Mutating a minibinder against a YubB ferredoxin-like protein

The target is a YubB ferredoxin-like domain-containing protein from Gammaproteobacteria.

Target sequence: MDQESIVYGCIKDISPSALESERIRVNREAMLSLPHADEWPFLSQEMFSIPGVSAPFFNYQTEVMHFGASYKAVEYEWDQWIAQFESLLSKMYWVSATVHLETELSGTHTFTWEANGSFHKPGSGNMRVRCEWSHEGSLGI

Starting binder sequence: SSKALRRLHRLLERLAEENPENREAIRAAKISFFGQAISAFIDRGEDGLKNPMIAAEELQERVGELVTEEQREELKAVLSEVIAERAAQ

A model of the two together, with the target as the first chain:
Amino acid sequence: MDQESIVYGCIKDISPSALESERIRVNREAMLSLPHADEWPFLSQEMFSIPGVSAPFFNYQTEVMHFGASYKAVEYEWDQWIAQFESLLSKMYWVSATVHLETELSGTHTFTWEANGSFHKPGSGNMRVRCEWSHEGSLGI
Amino acid sequence: SSKALRRLHRLLERLAEENPENREAIRAAKISFFGQAISAFIDRGEDGLKNPMIAAEELQERVGELVTEEQREELKAVLSEVIAERAAQ
Repeated sequence: MDQESIVYGCIKDISPSALESERIRVNREAMLSLPHADEWPFLSQEMFSIPGVSAPFFNYQTEVMHFGASYKAVEYEWDQWIAQFESLLSKMYWVSATVHLETELSGTHTFTWEANGSFHKPGSGNMRVRCEWSHEGSLGI
Repeated sequence: SSKALRRLHRLLERLAEENPENREAIRAAKISFFGQAISAFIDRGEDGLKNPMIAAEELQERVGELVTEEQREELKAVLSEVIAERAAQ
């Protein structure tokens, strides 16, 4: 029996000046290209707050697109999950992204992407990810 | 793929049950391997555990002295499967 794993986080971008800016349109289109949850994909449209679709758009200082899903032991296929997430990020405008993976197997991993310079632009180069791992509590019984 | 990793997890839990005086040490080694492996699965030519052979050798060393010789050979075989599956990726 596989254990549950929980994945959540956010993608952040600079504040747009208007609802239908290029940044918002491009990011929305990238997320709308994802499969729907009934296809059981690693990434689905339904797991993301998509501005003007599944969440209202507000003119904030930082644009935040949050997400969350639970899986049956996704940590065993985590390289594939990350590859799909990076494929999504490659099509988007963003400043940073954070993914938390909570597992019963090995605790919590936090993955962080930071843009080089002011922001990432769609199609702009390789991405660098940093991982922090923590595990608390007793081992055994 | 995930098949060898799942087999490794099940084996390590069985070894912990079969060696109860070393249960906590075996489980600690398991947690250390999988925690580091998850971080290292992002294969980017970065630090430390980018090479699954190093993580597997450490696990074999830590657990191998806590189990029987037959169990040690079982562990070695399953770790070889994990390495082979990652290399064939």

All structures and binding effects described here are predicted by computation, not measured in a laboratory.

What does I42→P do in the loop after the binder's second helix? It is predicted to stabilize the complex. Isoleucine packs against the target's I82, F111 and V129, and proline keeps F111 and V129. Binder F41 gains contact with target W78, while binder S2 loses target E77 and binder H9 loses its hydrogen bond to target Y76. Proline may stiffen the loop while still offering a nonpolar surface. This mutant becomes the incumbent.

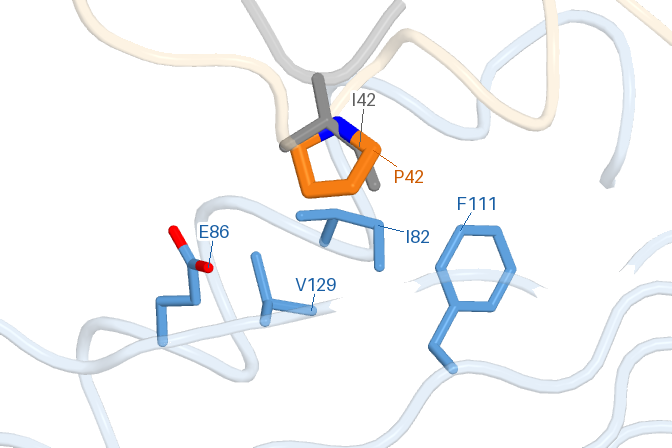
I42→P beside target I82, E86, F111 and V129, with the old side chain gray, the new one orange and target residues blue. Dashes in these pictures mark polar contacts in a single prediction; the text counts only contacts that most of the models share.

How does H9→I fare in the binder's first helix? It is predicted to be very harmful, leaving no reliable model of the complex. The histidine rests against target Y76 and L105. Isoleucine branches close to the backbone and its side chain cannot hydrogen-bond, either of which may suit this spot poorly. H9 stays.

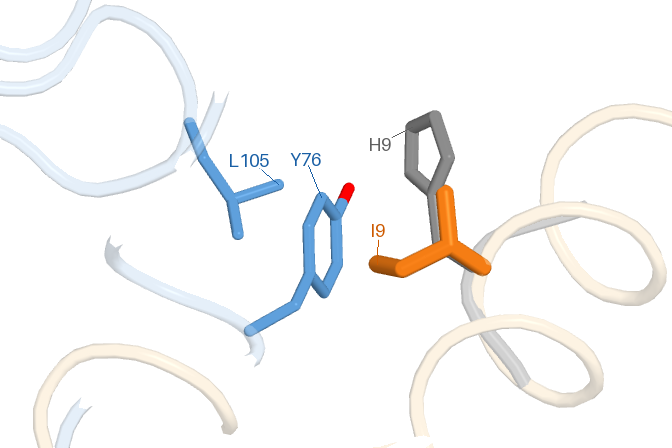
H9→I overlaid on the earlier design's pose, with target Y76 and L105.

What about S1→G/G35→S/R44→M? The calculation strongly disfavors this mutant and cannot place it with confidence. In the incumbent, binder S1 only grazes target E77 and Q80, and binder G35 lies just within reach of target S106, H109 and W133. Binder R44 forms a salt bridge with target E86, which uncharged methionine cannot replace. That loss or crowding at position 35 could be responsible.

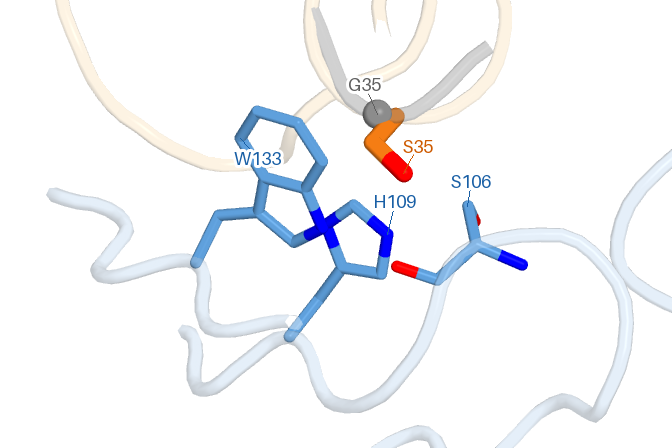
G35→S superimposed on the earlier pose, near target S106, H109 and W133.

What happens with F41→L, at the end of the binder's second helix? This mutation is expected to help. Both side chains pack against W78 and D79 on a target helix, so the contacts do not explain the gain, though the smaller leucine may settle there more easily. L41 joins P42 in the incumbent.

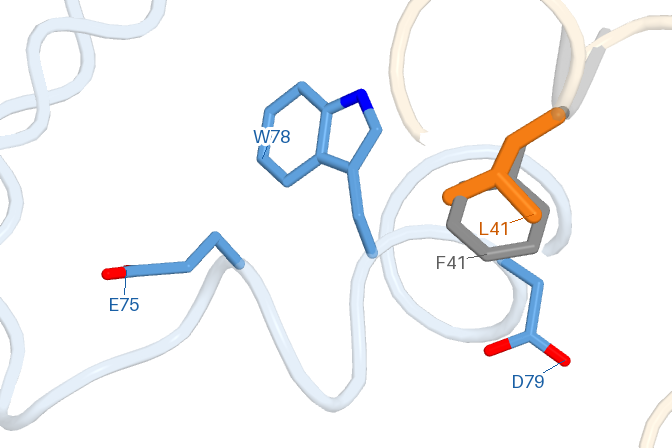
F41→L next to target E75, W78 and D79.

How does L5→K/I31→K/E65→P compare? It is predicted to be harmless, with no real gain. Binder K5 keeps leucine's packing on target Y76 and adds a hydrogen bond to that residue's backbone. Binder K31 lies against target H135, as isoleucine does, and position 65 has no lasting target contact either way. At the binder's tip, S2 gains target Y76 while S1 loses target E77. The incumbent stands.

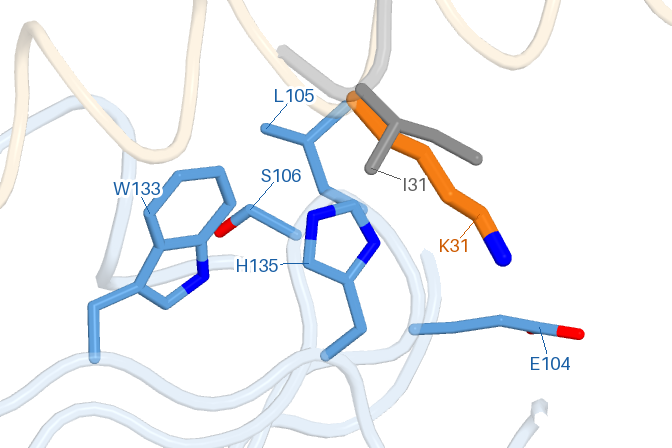
I31→K among target E104, L105, S106, W133 and H135.

And H9→N/A25→E/I31→K/E65→P? The calculation neither favors nor disfavors it. Binder N9 trades histidine's packing on target Y76 for a hydrogen bond, which suggests that a small polar residue can serve here. Binder K31 shifts from target H135 to S106, and positions 25 and 65 stay clear of the target. These mutations are not carried forward.

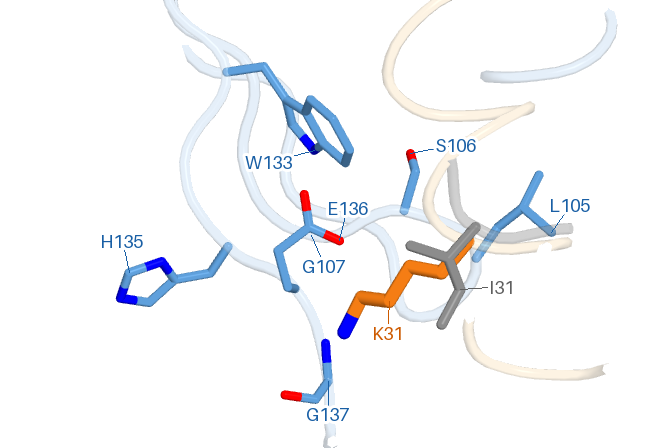
I31→K with the target's L105, S106, G107, W133 and H135.

What comes of L5→K/H9→N/I31→K/D47→E? This combination is predicted to be helpful and becomes the incumbent. Binder K5 packs on target Y76 and hydrogen-bonds to its backbone, while binder N9 hydrogen-bonds to the same tyrosine. Binder K31 touches target S106 and H135 and bonds to the H135 backbone. Position 47, in the third helix, has no steady partner on the target. Lysine's long stem and polar tip may suit these sites, but no single mutation can be credited, especially as the first three also appear in neutral mutants.

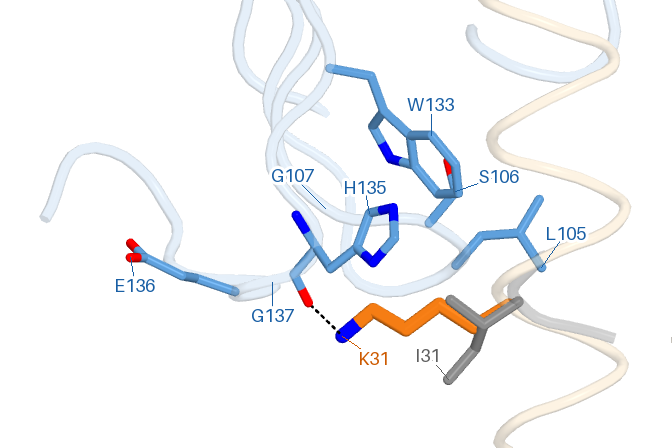
I31→K alongside target L105, S106, G107, W133, H135 and E136.

Does I54→D, in the binder's third helix, make a difference? It is expected to hurt. Neither residue makes steady contact with the target, so the interface offers no explanation. Aspartate is charged and a poor helix former, and it may unsettle the binder's own fold. I54 is kept.

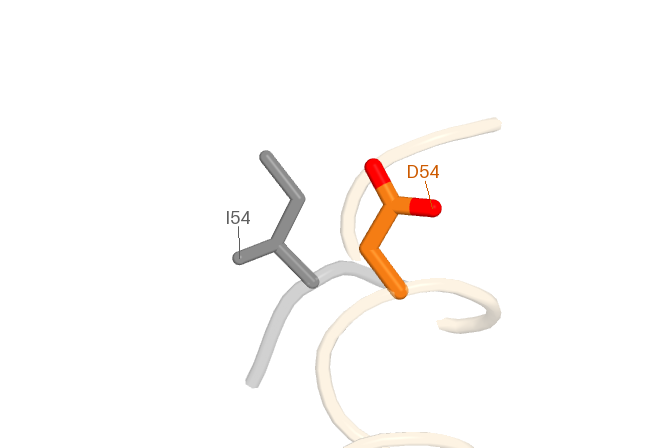
I54→D, with no target residue close enough to be drawn.

What is the effect of R6→T in the binder's first helix? It is predicted to destabilize the complex severely. Arginine packs against target Y76, which the short threonine hardly reaches. Elsewhere, binder K30, I38 and P42 pick up target L105, F111 and C131 respectively, and binder S39 loses C131. These shifts apparently cannot make up for arginine's reach and charge, so R6 remains.

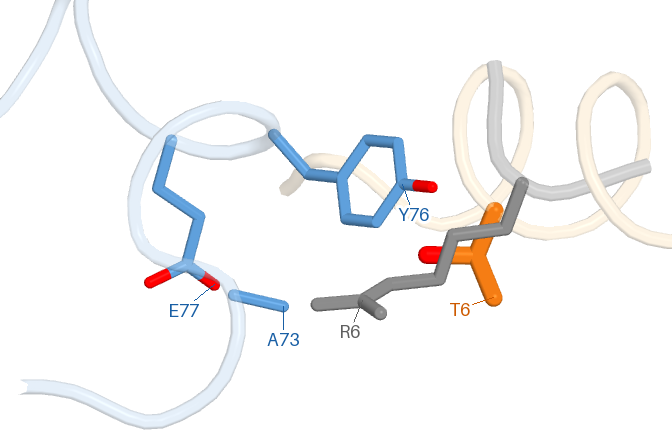
R6→T beside target A73, Y76 and E77.

How is G35→N/I38→K/L41→F/R44→I received? It is strongly disfavored by the calculation, and no dependable binding pose emerges. The mutant adds bulk at binder G35, puts a charge where binder I38 packs on target H109, restores phenylalanine where binder L41 meets target W78 and D79, and removes the arginine that pairs with target E86. Any of these could contribute.

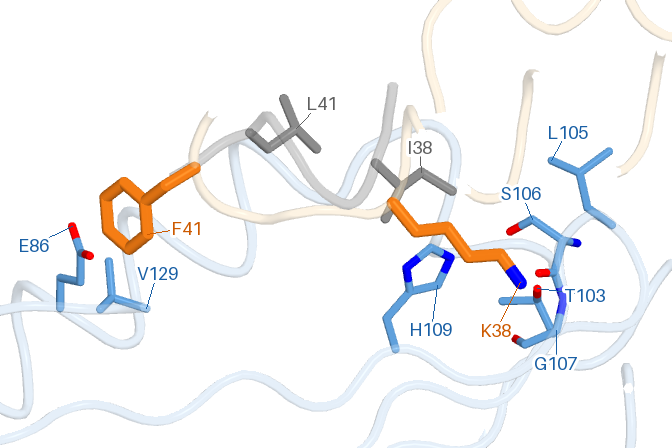
L41→F and I38→K laid over the earlier pose, with target residues including E86, L105, H109 and V129.

What about A25→R/D43→V/N51→L? Together they are predicted to stabilize the complex, and all three enter the incumbent. They sit in the binder's second helix, the following loop and the third helix, and none holds a steady target contact before or after. The contacts therefore leave the gain unexplained, although an effect on the binder's shape or charge is possible.

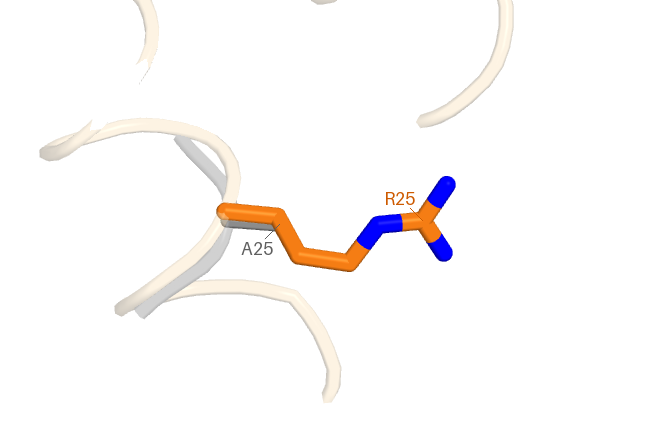
A25→R, with no target residue near enough to show.

How does S2→N/R6→E/I38→L/R44→Q turn out? It is expected to hurt a great deal. In the current incumbent, binder R6 forms salt bridges with target D2 and E77, and binder R44 with target E86. E6 keeps only the packing on target Y76, and Q44 loses steady contact altogether. Binder N2 still packs on Y76 but hydrogen-bonds to its backbone instead of to target E77. Binder L38 extends its packing from target H109 to E75, W78 and L101 as well. The lost charge pairs probably outweigh that broader contact.

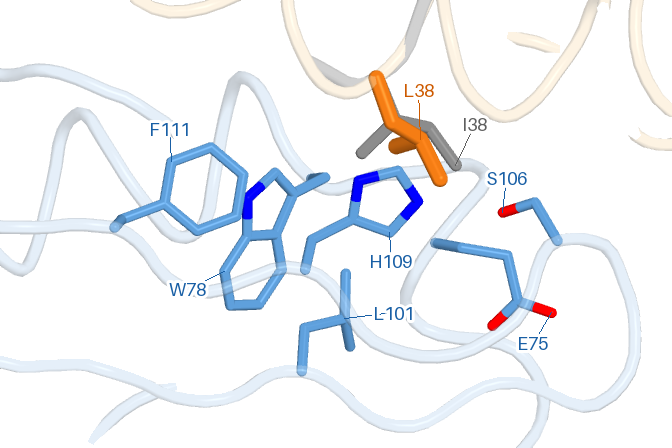
I38→L amid target E75, W78, L101, S106, H109 and F111.

What does G35→W do in the binder's second helix? It is predicted to be highly harmful, and the binder no longer docks convincingly. Glycine only brushes target S106, H109 and W133, but a light contact need not mean spare room. The helix probably lies too close to the target here to admit a side chain, which also fits the poor outcomes of the mutants carrying serine or asparagine.

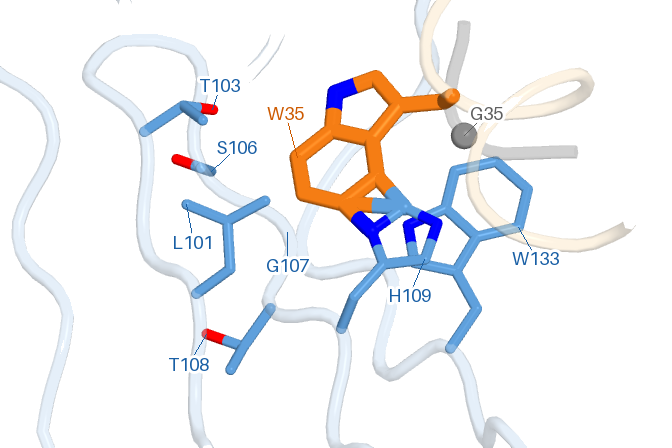
G35→W with target L101, T103, S106, G107, T108, H109 and W133.

Where does K30→Q/Q36→H/I38→A/L41→T lead? The calculation heavily disfavors it and finds no trustworthy pose. Binder K30 and Q36 only skim target L105 and W133 respectively, whereas binder I38 packs on target H109 and binder L41 on target W78 and D79. Shrinking both of these nonpolar side chains is a plausible cause, though the four mutations cannot be separated.

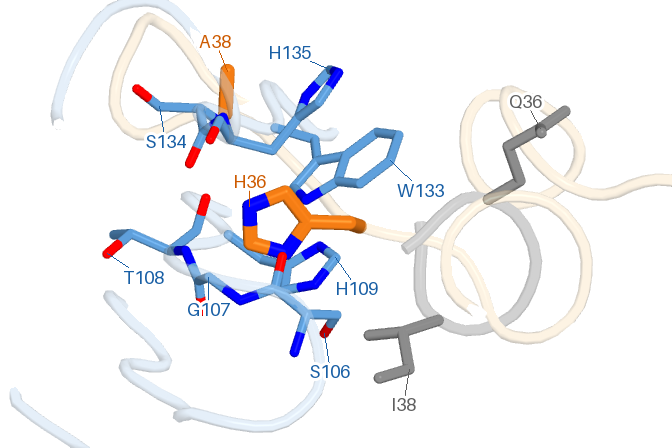
I38→A and Q36→H placed on the earlier pose, near target S106, H109, W133 and H135.

What follows from R6→D alone? It is predicted to destabilize the complex sharply. Binder D6 touches target M1 and Y76, and binder I38 gains target E75, but the salt bridges to target D2 and E77 disappear. A negative charge is probably repelled by these acidic residues. Together with the threonine and glutamate mutants, this suggests that position 6 needs a long, positive side chain.

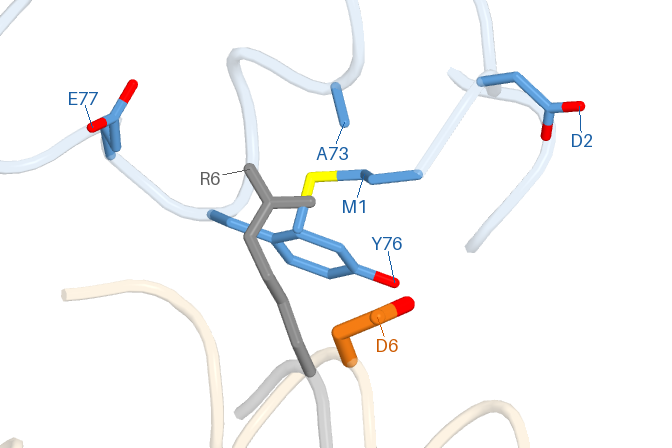
R6→D with target M1, D2, A73, Y76 and E77.

How does I38→N fare by itself? It is expected to hurt badly, and its position on the target becomes uncertain. Binder I38 packs against H109 on a target strand, and the smaller, polar asparagine is probably a poor substitute at a largely nonpolar site. Unlike the lysine, leucine and alanine mutants, this one isolates position 38. The isoleucine stays.

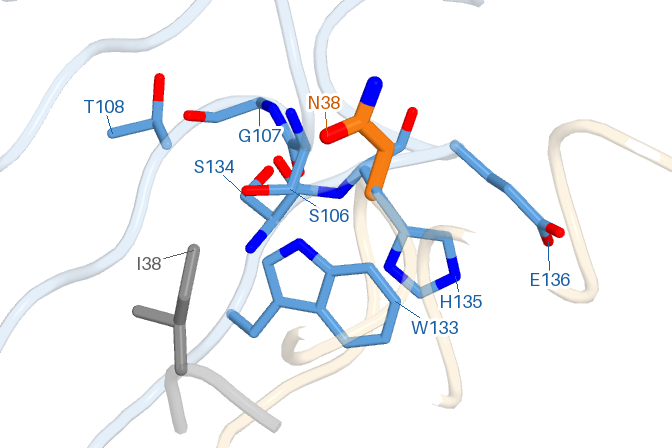
I38→N mapped onto the earlier pose, with target residues including S106, G107, W133 and H135.

And what of L41→Y? It is predicted to be harmless but no improvement. Tyrosine packs against target W78 and D79 just as leucine does, so the site seems able to take an aromatic ring, even though leucine is favored over phenylalanine in the earlier comparison. The incumbent keeps L41.

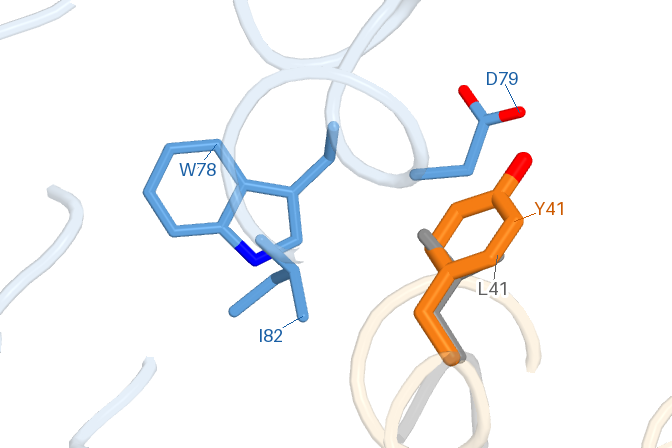
L41→Y beside target W78, D79 and I82.

Which design comes out best overall? It is the incumbent carrying L5→K/H9→N/A25→R/I31→K/F41→L/I42→P/D43→V/D47→E/N51→L. The calculation favors it by a wide margin over the starting binder and models its interface with confidence.

Final binder sequence: SSKAKRRLNRLLERLAEENPENRERIRAAKKSFFGQAISALPVRGEEGLKLPMIAAEELQERVGELVTEEQREELKAVLSEVIAERAAQ

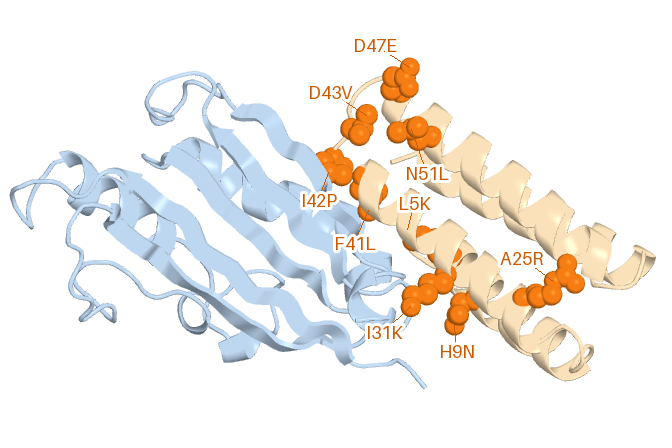
The whole final complex, with the target pale blue, the binder pale orange and side chains that differ from the start as orange spheres.

What, then, does this target want from a binder? The predictions favor positive charges facing its acidic residues. Arginine at binder position 6 pairs with target D2 and E77, and arginine at 44 pairs with target E86, although 44 is only ever changed alongside other positions. Around target Y76, they favor side chains that pack or hydrogen-bond, as binder S2, K5 and N9 do.

Along the binder's second helix and the loop after it, the predictions favor a close, mostly nonpolar fit: F34 on target L105, I38 on target H109, leucine or tyrosine at 41 on target W78 and D79, and proline at 42 on target I82, F111 and V129. Binder K31 meets target S106, and binder S39 hydrogen-bonds to target H109, while glycine at 35 seems to let the helix lie close.

The predictions argue against short or acidic residues at binder position 6, isoleucine at 9, bulk at 35 and a polar residue at 38. They also disfavor aspartate at 54, even though that position makes no steady contact with the target.